# A nanobody against a Bacteroidota PIN domain protein: interface review

The starting design was a nanobody (VHH) that sat against a mostly helical face of a PIN domain-containing protein from Bacteroidota.

Target sequence: MGFKNIFLDTNILVDIVANRLPFSKNVILIFDYCERHKIKMYSSSHSIATMHYIAKRVVDEKELRSIIEDLLDTISIIAVTESILKKSLKSSHKDFEDAIQIITAQSINTMDCIITRDLKDFKFSEISVFTPDEFLNIITK

Starting nanobody: QLQLVESGGGLVQAGGSMRLSCAASRNVRILYMGWHRQAPGKQRELVAKIVLDEIKYADSVKGRFTISRDNTKNTVYLQMNSLKVEDTAVYYCAARVFETMRLYWGQGTQVTVSS

A model of the two together, with the target as the first chain:
């Protein structure tokens, strides 16, 4: 209902940076909604690095770094710390990368949800997980 | 093709004020909109920017310049107060739009501050 803080998984960042249609359209609408309603958007330092690695295949390096600079001005980045990595190793999550993302999102006590296209990857998350479509349906009804 | 149309430049005395405007030629969703400037013999530098709703200024203009955006978010303004001779430059509007993730530039407008 009232979302204040949301976490954007890596694939969401790739969708908008690489303009991956049709997925990028929903991500753009989420960014617009969060701006209008003062919803704070988060991601992880891991997500930024991984997004750069993926997007560099289709986006020129100079342009990609310019885009990342703009994103860093509006998305709050949570550093993946040694403590987060250790907690991730001890978690019951089967995929280590997913564990890192979930534990990182949980490090902000007020985190309301995780946005990702891959719900199955996050099935053990204690924080609510939505696809972009699901999130948009909730906030626009 | 998206075009950025600047207006408002010209000659002004030191200590004076000036307002620049920049309008996008069509309605687009904008990630970044801002002002850069290039003085003779210098590199183009950031003056002020808006990324969604976050505003940043160069240290040299902080407290003197104000960037703002209209309700439609297709026009950005730069209010320049307490102008100094060193503010003399060609001022360029820039925007990055979500539909292409490309950075577009205006043609520039000359601002000349006389002592």
């Amino acid at each position: 209902m009232g979302f204040k803080n949301i976490f954007l998984d890596t694939n969401i960042l790739v969708d908008i940076v690489a303009n991956r249609l049709p997925f990028s359209k929903n991500v753009i609408l989420i960014f617009d909604y969060c701006e209008r309603h003062k919803i704070k958007m988060y991601s992880s330092s891991h997500s930024i690095a991984t997004m750069h690695y993926i997007a560099k295949r289709v986006v020129d390096e100079k342009e990609l770094r310019s885009i990342i600079e703009d994103l860093l001005d509006t998305i709050s980045i949570i550093a993946v710390t040694e403590s987060i990595l250790k907690k991730s190793l001890k978690s019951s999550h089967k995929d280590f990368e997913d564990a890192i993302q979930i534990i990182t999102a949980q490090s902000i006590n007020t985190m309301d949800c995780i946005i990702t296209r891959d719900l199955k990857d996050f099935k053990f998350s204690e924080i609510s997980v939505f696809t972009p479509d699901e999130f948009l349906n909730i906030i626009t009804k | 093709q998206l075009q950025l149309v600047e207006s408002g430049g010209g000659l002004v005395q030191a200590g004076g004020s000036m307002r620049l405007s920049c309008a996008a030629s069509r309605n687009v969703r904008i990630l970044y909109m801002g002002w850069h400037r290039q003085a003779p013999g210098k590199q183009r530098e950031l003056v002020a920017k808006i990324v969604l709703d976050e505003i940043k200024y160069a240290d040299s203009v902080k407290g003197r310049f104000t960037i703002s955006r209209d309700n439609t978010k297709n026009t950005v303004y730069l209010q320049m107060n307490s102008l100094k001779v060193e503010d003399t430059a060609v001022y360029y509007c820039a925007a990055r739009v979500f539909e292409t993730m490309r950075l577009y530039w205006g043609q520039g407008t000359q601002v000349t501050v006389s002592s």

All structures and binding effects described here were computed, not measured. Residues are numbered sequentially along each chain, not by an antibody scheme.

In the binder's CDR3, Phe98 lay against target Ile16, Ile28 and Phe31, while Arg96 paired with target Glu63 and Asp70. CDR1 met target Ile28 and Asp70, and CDR2 spanned target Glu35, Lys38, Asp70, Asp73 and Thr74. Framework residues Arg69 and Lys73 formed salt bridges with target Glu35. Each candidate was made from, and compared with, the best design so far, called the baseline.

## L52I/R96K/M101R

Binder Leu52 had rested on target Glu35 and Thr74, Arg96 had bridged target Glu63 and Asp70, and Met101 had touched target Ile67. Replacing all three was expected to hurt binding badly. The candidate could not be placed reliably on the target, and no single substitution could be blamed.

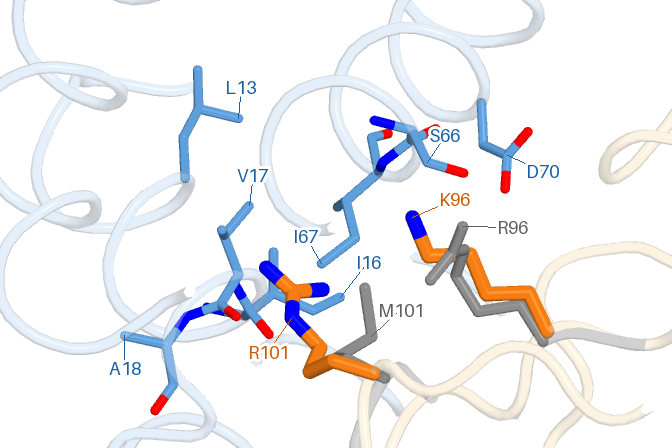
M101R and R96K overlaid on the baseline pose near target Ile16, Ser66, Ile67 and Asp70, with old side chains gray, new ones orange and target residues blue. These views use one predicted model apiece and draw its polar contacts as dashes; the discussion ignores those that don't recur across predictions.

## F98A

Alanine removed the binder ring that lay against target Ile16, Ile28 and Phe31. This was expected to hurt severely, and no dependable binding mode emerged. A methyl group was probably too small to cover that hydrophobic patch.

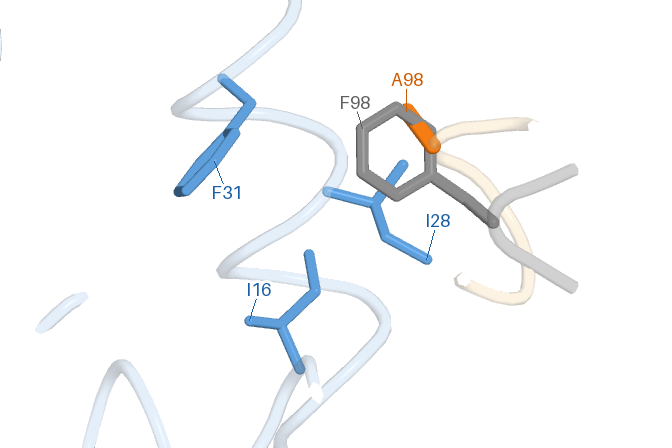
F98A beside target Ile16, Ile28 and Phe31.

## V51Y

Binder Val51, tucked against target Asp70, Asp73 and Thr74, became tyrosine. The substitution was expected to hurt greatly and left the nanobody's position uncertain. The much larger side chain may not have fitted so close to the helix.

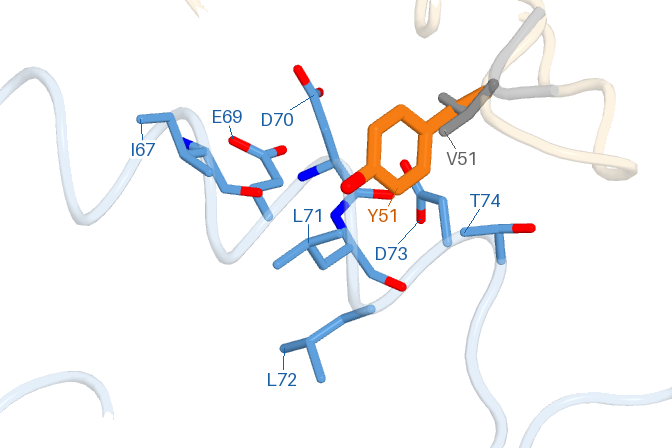
V51Y overlaid on the baseline pose near target Asp70, Asp73 and Thr74.

## K56Y

Tyrosine replaced binder Lys56, which had formed a salt bridge with target Asp73. Binding was expected to suffer heavily, and the complex was poorly defined. A rigid, neutral ring plausibly suited this acidic spot less than a flexible, positive chain.

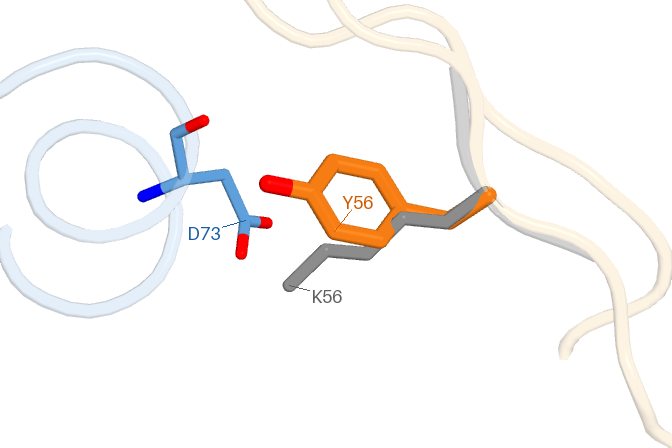
K56Y overlaid on the baseline pose beside target Asp73.

## F98V/M101L/R102K

In CDR3, Phe98 had covered target Ile16, Ile28 and Phe31, Met101 had met target Ile67, and Arg102 had grazed target Glu63. Together their substitutions were expected to hurt badly, with no trustworthy placement. Short, branched valine may have failed to reach the hydrophobic patch, although its effect was not isolated.

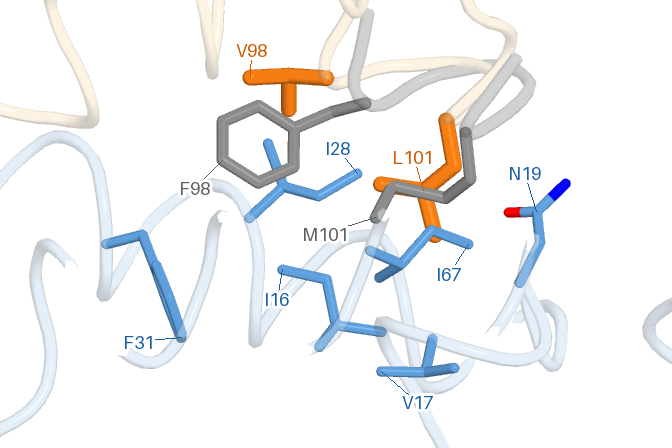
M101L and F98V overlaid on the baseline pose near target Ile16, Ile28, Phe31 and Ile67.

## R96K

Binder Arg96 had formed salt bridges with target Glu63 and Asp70, hydrogen-bonded to Ser66 and leaned on Ile67. Lysine kept the positive charge. It was nevertheless expected to hurt severely, and the nanobody had no settled position. Charge alone was apparently insufficient: arginine's longer side chain ends in a flat guanidinium group that can engage several partners at once.

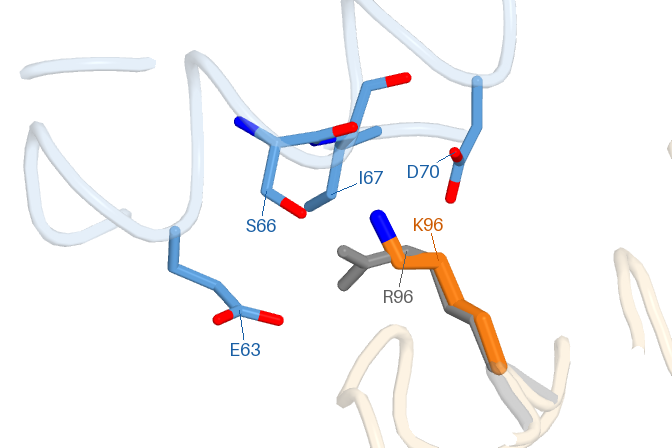
R96K overlaid on the baseline pose among target Glu63, Ser66, Ile67 and Asp70.

## Y32S/V51I/M101G

Binder Tyr32 had touched target Asp70, Val51 had sat on target Asp70, Asp73 and Thr74, and Met101 had contacted target Ile67. The combination was expected to hurt greatly. Without a reliable complex, lost packing at binder positions 32 and 101 could not be distinguished from crowding at 51.

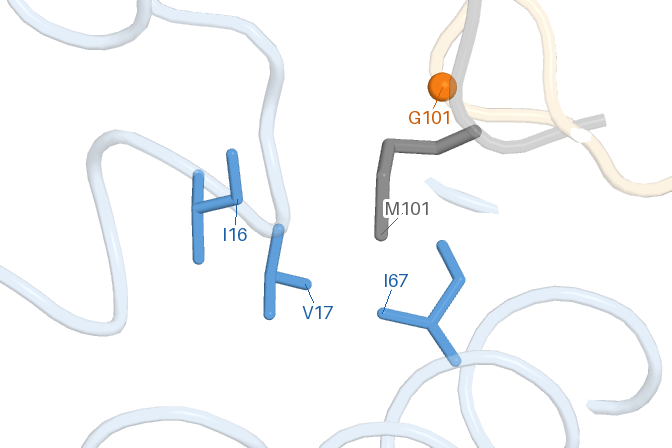
M101G near target Ile16, Val17 and Ile67.

## V51N/R96Y/M101W

This candidate put a polar amide at binder Val51, beside target Asp70, Asp73 and Thr74. Aromatic rings replaced Arg96, the partner of target Glu63 and Asp70, and Met101, which lay on target Ile67. These changes were expected to hurt badly and gave no convincing arrangement. Losing the arginine was a likely contributor.

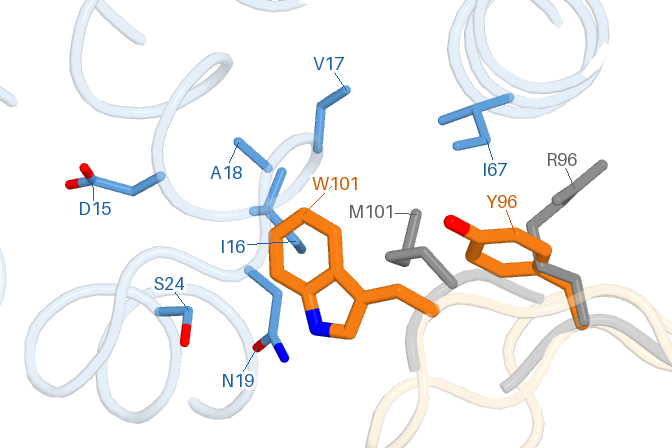
M101W and R96Y overlaid on the baseline pose near target Ile16, Val17, Asn19 and Ile67.

## Y32M

Binder Tyr32, which rested against target Asp70, became methionine. This was expected to help greatly, and the candidate became the baseline.

Met32 still touched target Asp70, but contacts shifted elsewhere. Binder Lys49 gained a salt bridge to target Asp70, Arg96 added a hydrogen bond to the backbone of target Ser66, and Lys73 settled against target Glu35. Binder Leu31 drew back from target Asp70. The slimmer, flexible methionine may have let the surrounding polar groups seat better.

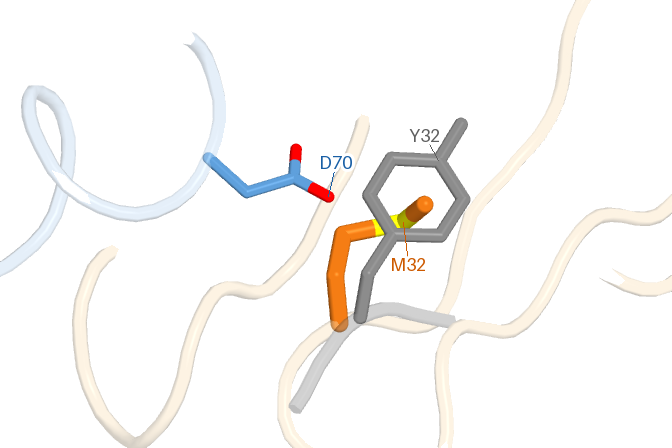
Y32M beside target Asp70.

## L52N/D53L/K56A

In the Y32M baseline, binder Leu52 touched target Phe31, Glu35 and Thr74. Binder Asp53 met target Glu35 and formed a salt bridge with Lys38, while binder Lys56 only brushed target Asp73. Changing all three was expected to hurt badly, although the nanobody still docked.

Asn52 hydrogen-bonded to target Thr74 but left target Phe31, Leu53 touched target Glu35 and Lys38 without the salt bridge, and Ala56 made no lasting contact. Binder Arg96 also lost its bond to the target Ser66 backbone. The lost hydrophobic contact and charge pairing probably outweighed new packing by binder Arg29 and Leu31.

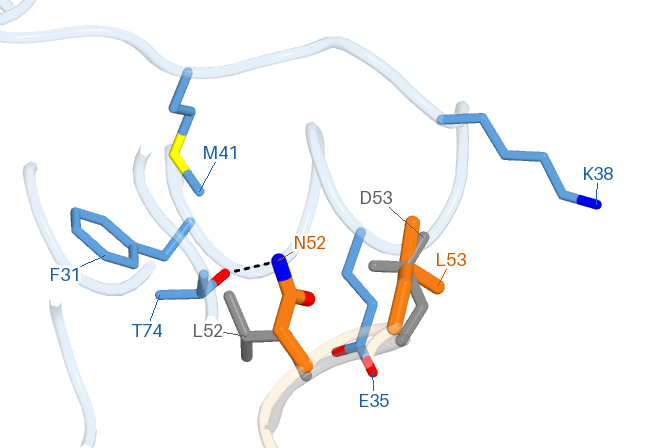
L52N and D53L near target Phe31, Glu35, Lys38 and Thr74.

## R96Y

Tyrosine alone replaced binder Arg96, which bridged target Glu63 and Asp70 and bonded to both the side chain and backbone of Ser66. The expected harm was large, and no clear binding mode remained. A neutral phenol presumably could not stand in for a cation between acidic residues.

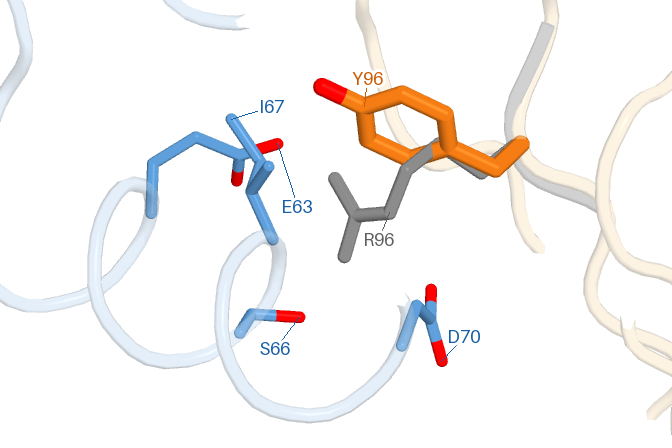
R96Y overlaid on the baseline pose among target Glu63, Ser66, Ile67 and Asp70.

## D53G/R96A/R102L

Three binder charges were removed: Asp53 had paired with target Lys38, Arg96 with target Glu63 and Asp70, and Arg102 had skimmed target Glu63. This was expected to hurt severely, leaving the placement unresolved. Truncating Arg96 could have been enough, but the other substitutions may have contributed.

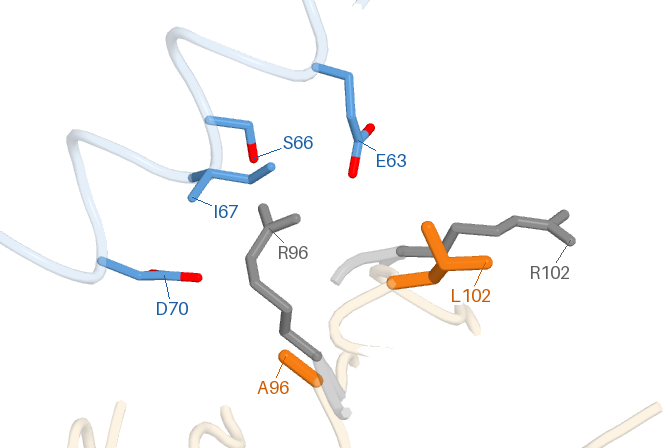
R96A and R102L overlaid on the baseline pose near target Glu63, Ser66, Ile67 and Asp70.

## L31F

Binder Leu31, in only faint contact with target Asp70 and Leu71, became phenylalanine. The substitution was expected to help and joined Y32M in the baseline. The new ring lay against target Phe31, Asp70, Leu71 and Thr74. It probably filled a partly hydrophobic space between the helices that leucine had left open.

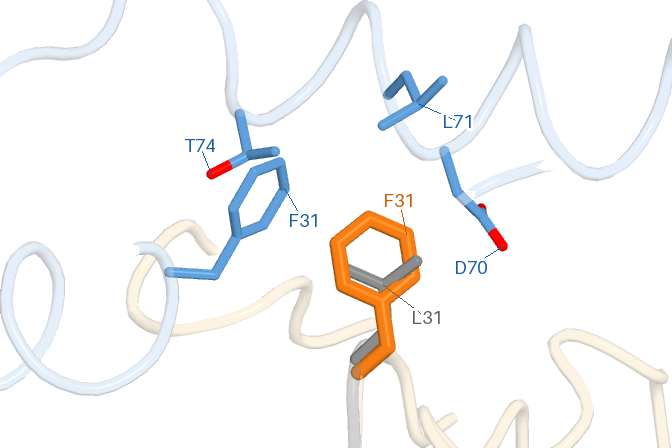
Binder L31F among target Phe31, Asp70, Leu71 and Thr74.

## R96L

On the L31F/Y32M baseline, leucine replaced binder Arg96, which still engaged target Glu63, Ser66, Ile67 and Asp70. It was expected to hurt greatly, and the model offered no dependable complex. The likely cause was that a hydrocarbon side chain could supply neither salt bridges nor hydrogen bonds.

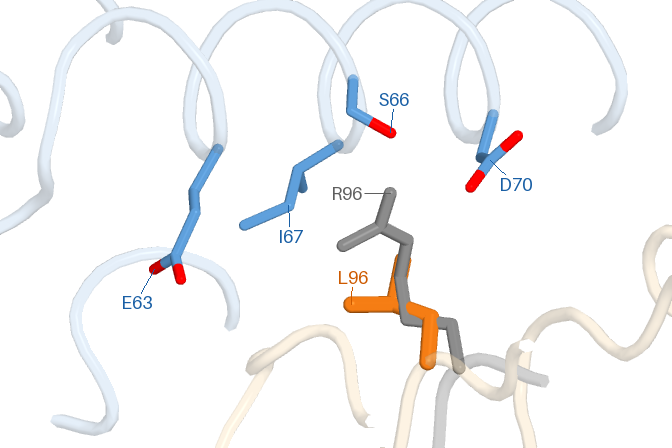
R96L among target Glu63, Ser66, Ile67 and Asp70.

## R96H

Histidine put a polar ring where binder Arg96 had linked target Glu63, Ser66 and Asp70. This too was expected to hurt badly, with the nanobody's orientation left in doubt. Being shorter and mostly uncharged at neutral pH, histidine probably could not span the same partners.

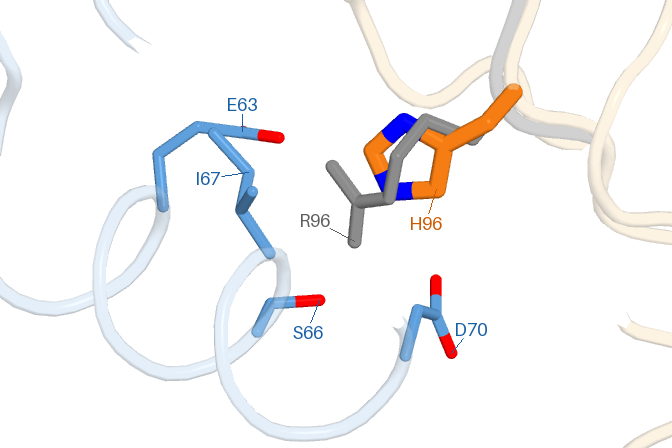
R96H overlaid on the baseline pose among target Glu63, Ser66, Ile67 and Asp70.

## E54S/F98L/R102K

Binder Glu54 had just reached target Asp73 and Thr74, Phe98 had covered target Ile16, Ile28 and Phe31, and Arg102 had grazed target Glu63. Together the substitutions were expected to help, and all three were carried forward.

Ser54 hydrogen-bonded to target Thr74. Leu98 kept target Ile28 and Phe31 but not Ile16, and Lys102 remained marginal. Elsewhere, binder Val51 gained a backbone hydrogen bond to target Thr74, Arg29 met target Asp32, and Glu99 met target Ile28. Binder Val51, Leu52 and Asp53 lost their packing against target Asp73, Thr74 and Glu35, respectively.

Serine may have helped by adding a hydrogen bond while removing a negative charge near target Asp73, and leucine apparently retained enough hydrophobic bulk. No substitution was tested separately, so the credit belonged to the set.

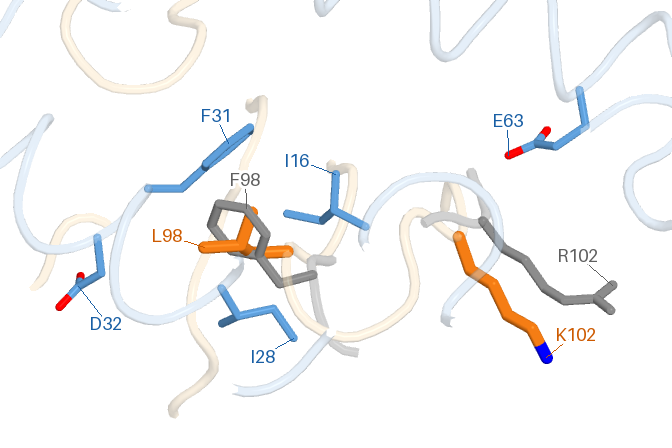
F98L and R102K near target Ile16, Ile28, Phe31, Asp32 and Glu63.

## K56R

Binder Lys56, resting against target Asp73 in this baseline, became arginine. The exchange was expected to leave binding about the same, so lysine stayed. Arg56 did form a salt bridge with target Asp73, but the pairing may have done little more than repay the cost of displacing water.

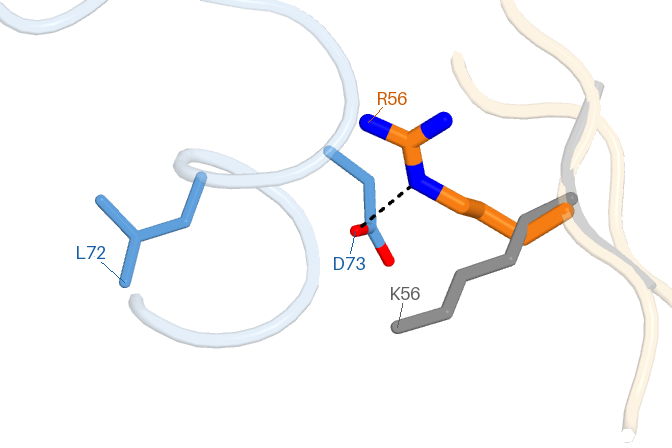
K56R beside target Leu72 and Asp73.

## L31F/Y32M/E54S/F98L/R102K: the resulting design

The best design combined these five substitutions. It had a confidently modelled interface and was predicted to bind far better than the starting nanobody.

Final sequence: QLQLVESGGGLVQAGGSMRLSCAASRNVRIFMMGWHRQAPGKQRELVAKIVLDSIKYADSVKGRFTISRDNTKNTVYLQMNSLKVEDTAVYYCAARVLETMKLYWGQGTQVTVSS

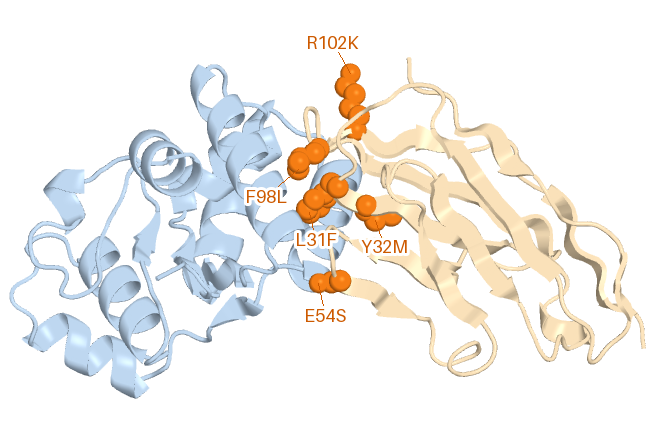
The whole final complex, with the target pale blue, the binder pale orange and the side chains that differ from the start as orange spheres.

## What the predictions favored

The clearest preference was for arginine at binder position 96, where it tied together target Glu63, Ser66, Ile67 and Asp70. Other positive binder residues met the same acidic face: Lys49 paired with target Asp70 and Asp73, and Arg69 and Lys73 with target Glu35, though these three were never varied. At binder position 56, lysine and arginine served about equally.

The predictions also favored substantial hydrophobic side chains around target Ile28, Phe31 and Leu71. On the binder, that meant phenylalanine at 31 and phenylalanine or leucine at 98, with leucine tested only in combination. Methionine was strongly preferred to tyrosine at 32. The best CDR2 kept Val51, Leu52 and Asp53 and placed a small polar serine at 54, beside target Thr74.

The binder changes to avoid, by these predictions, were any of the tested replacements for Arg96 (even lysine), alanine at 98, tyrosine at 51 or 56, and the joint loss of Leu52, Asp53 and Lys56.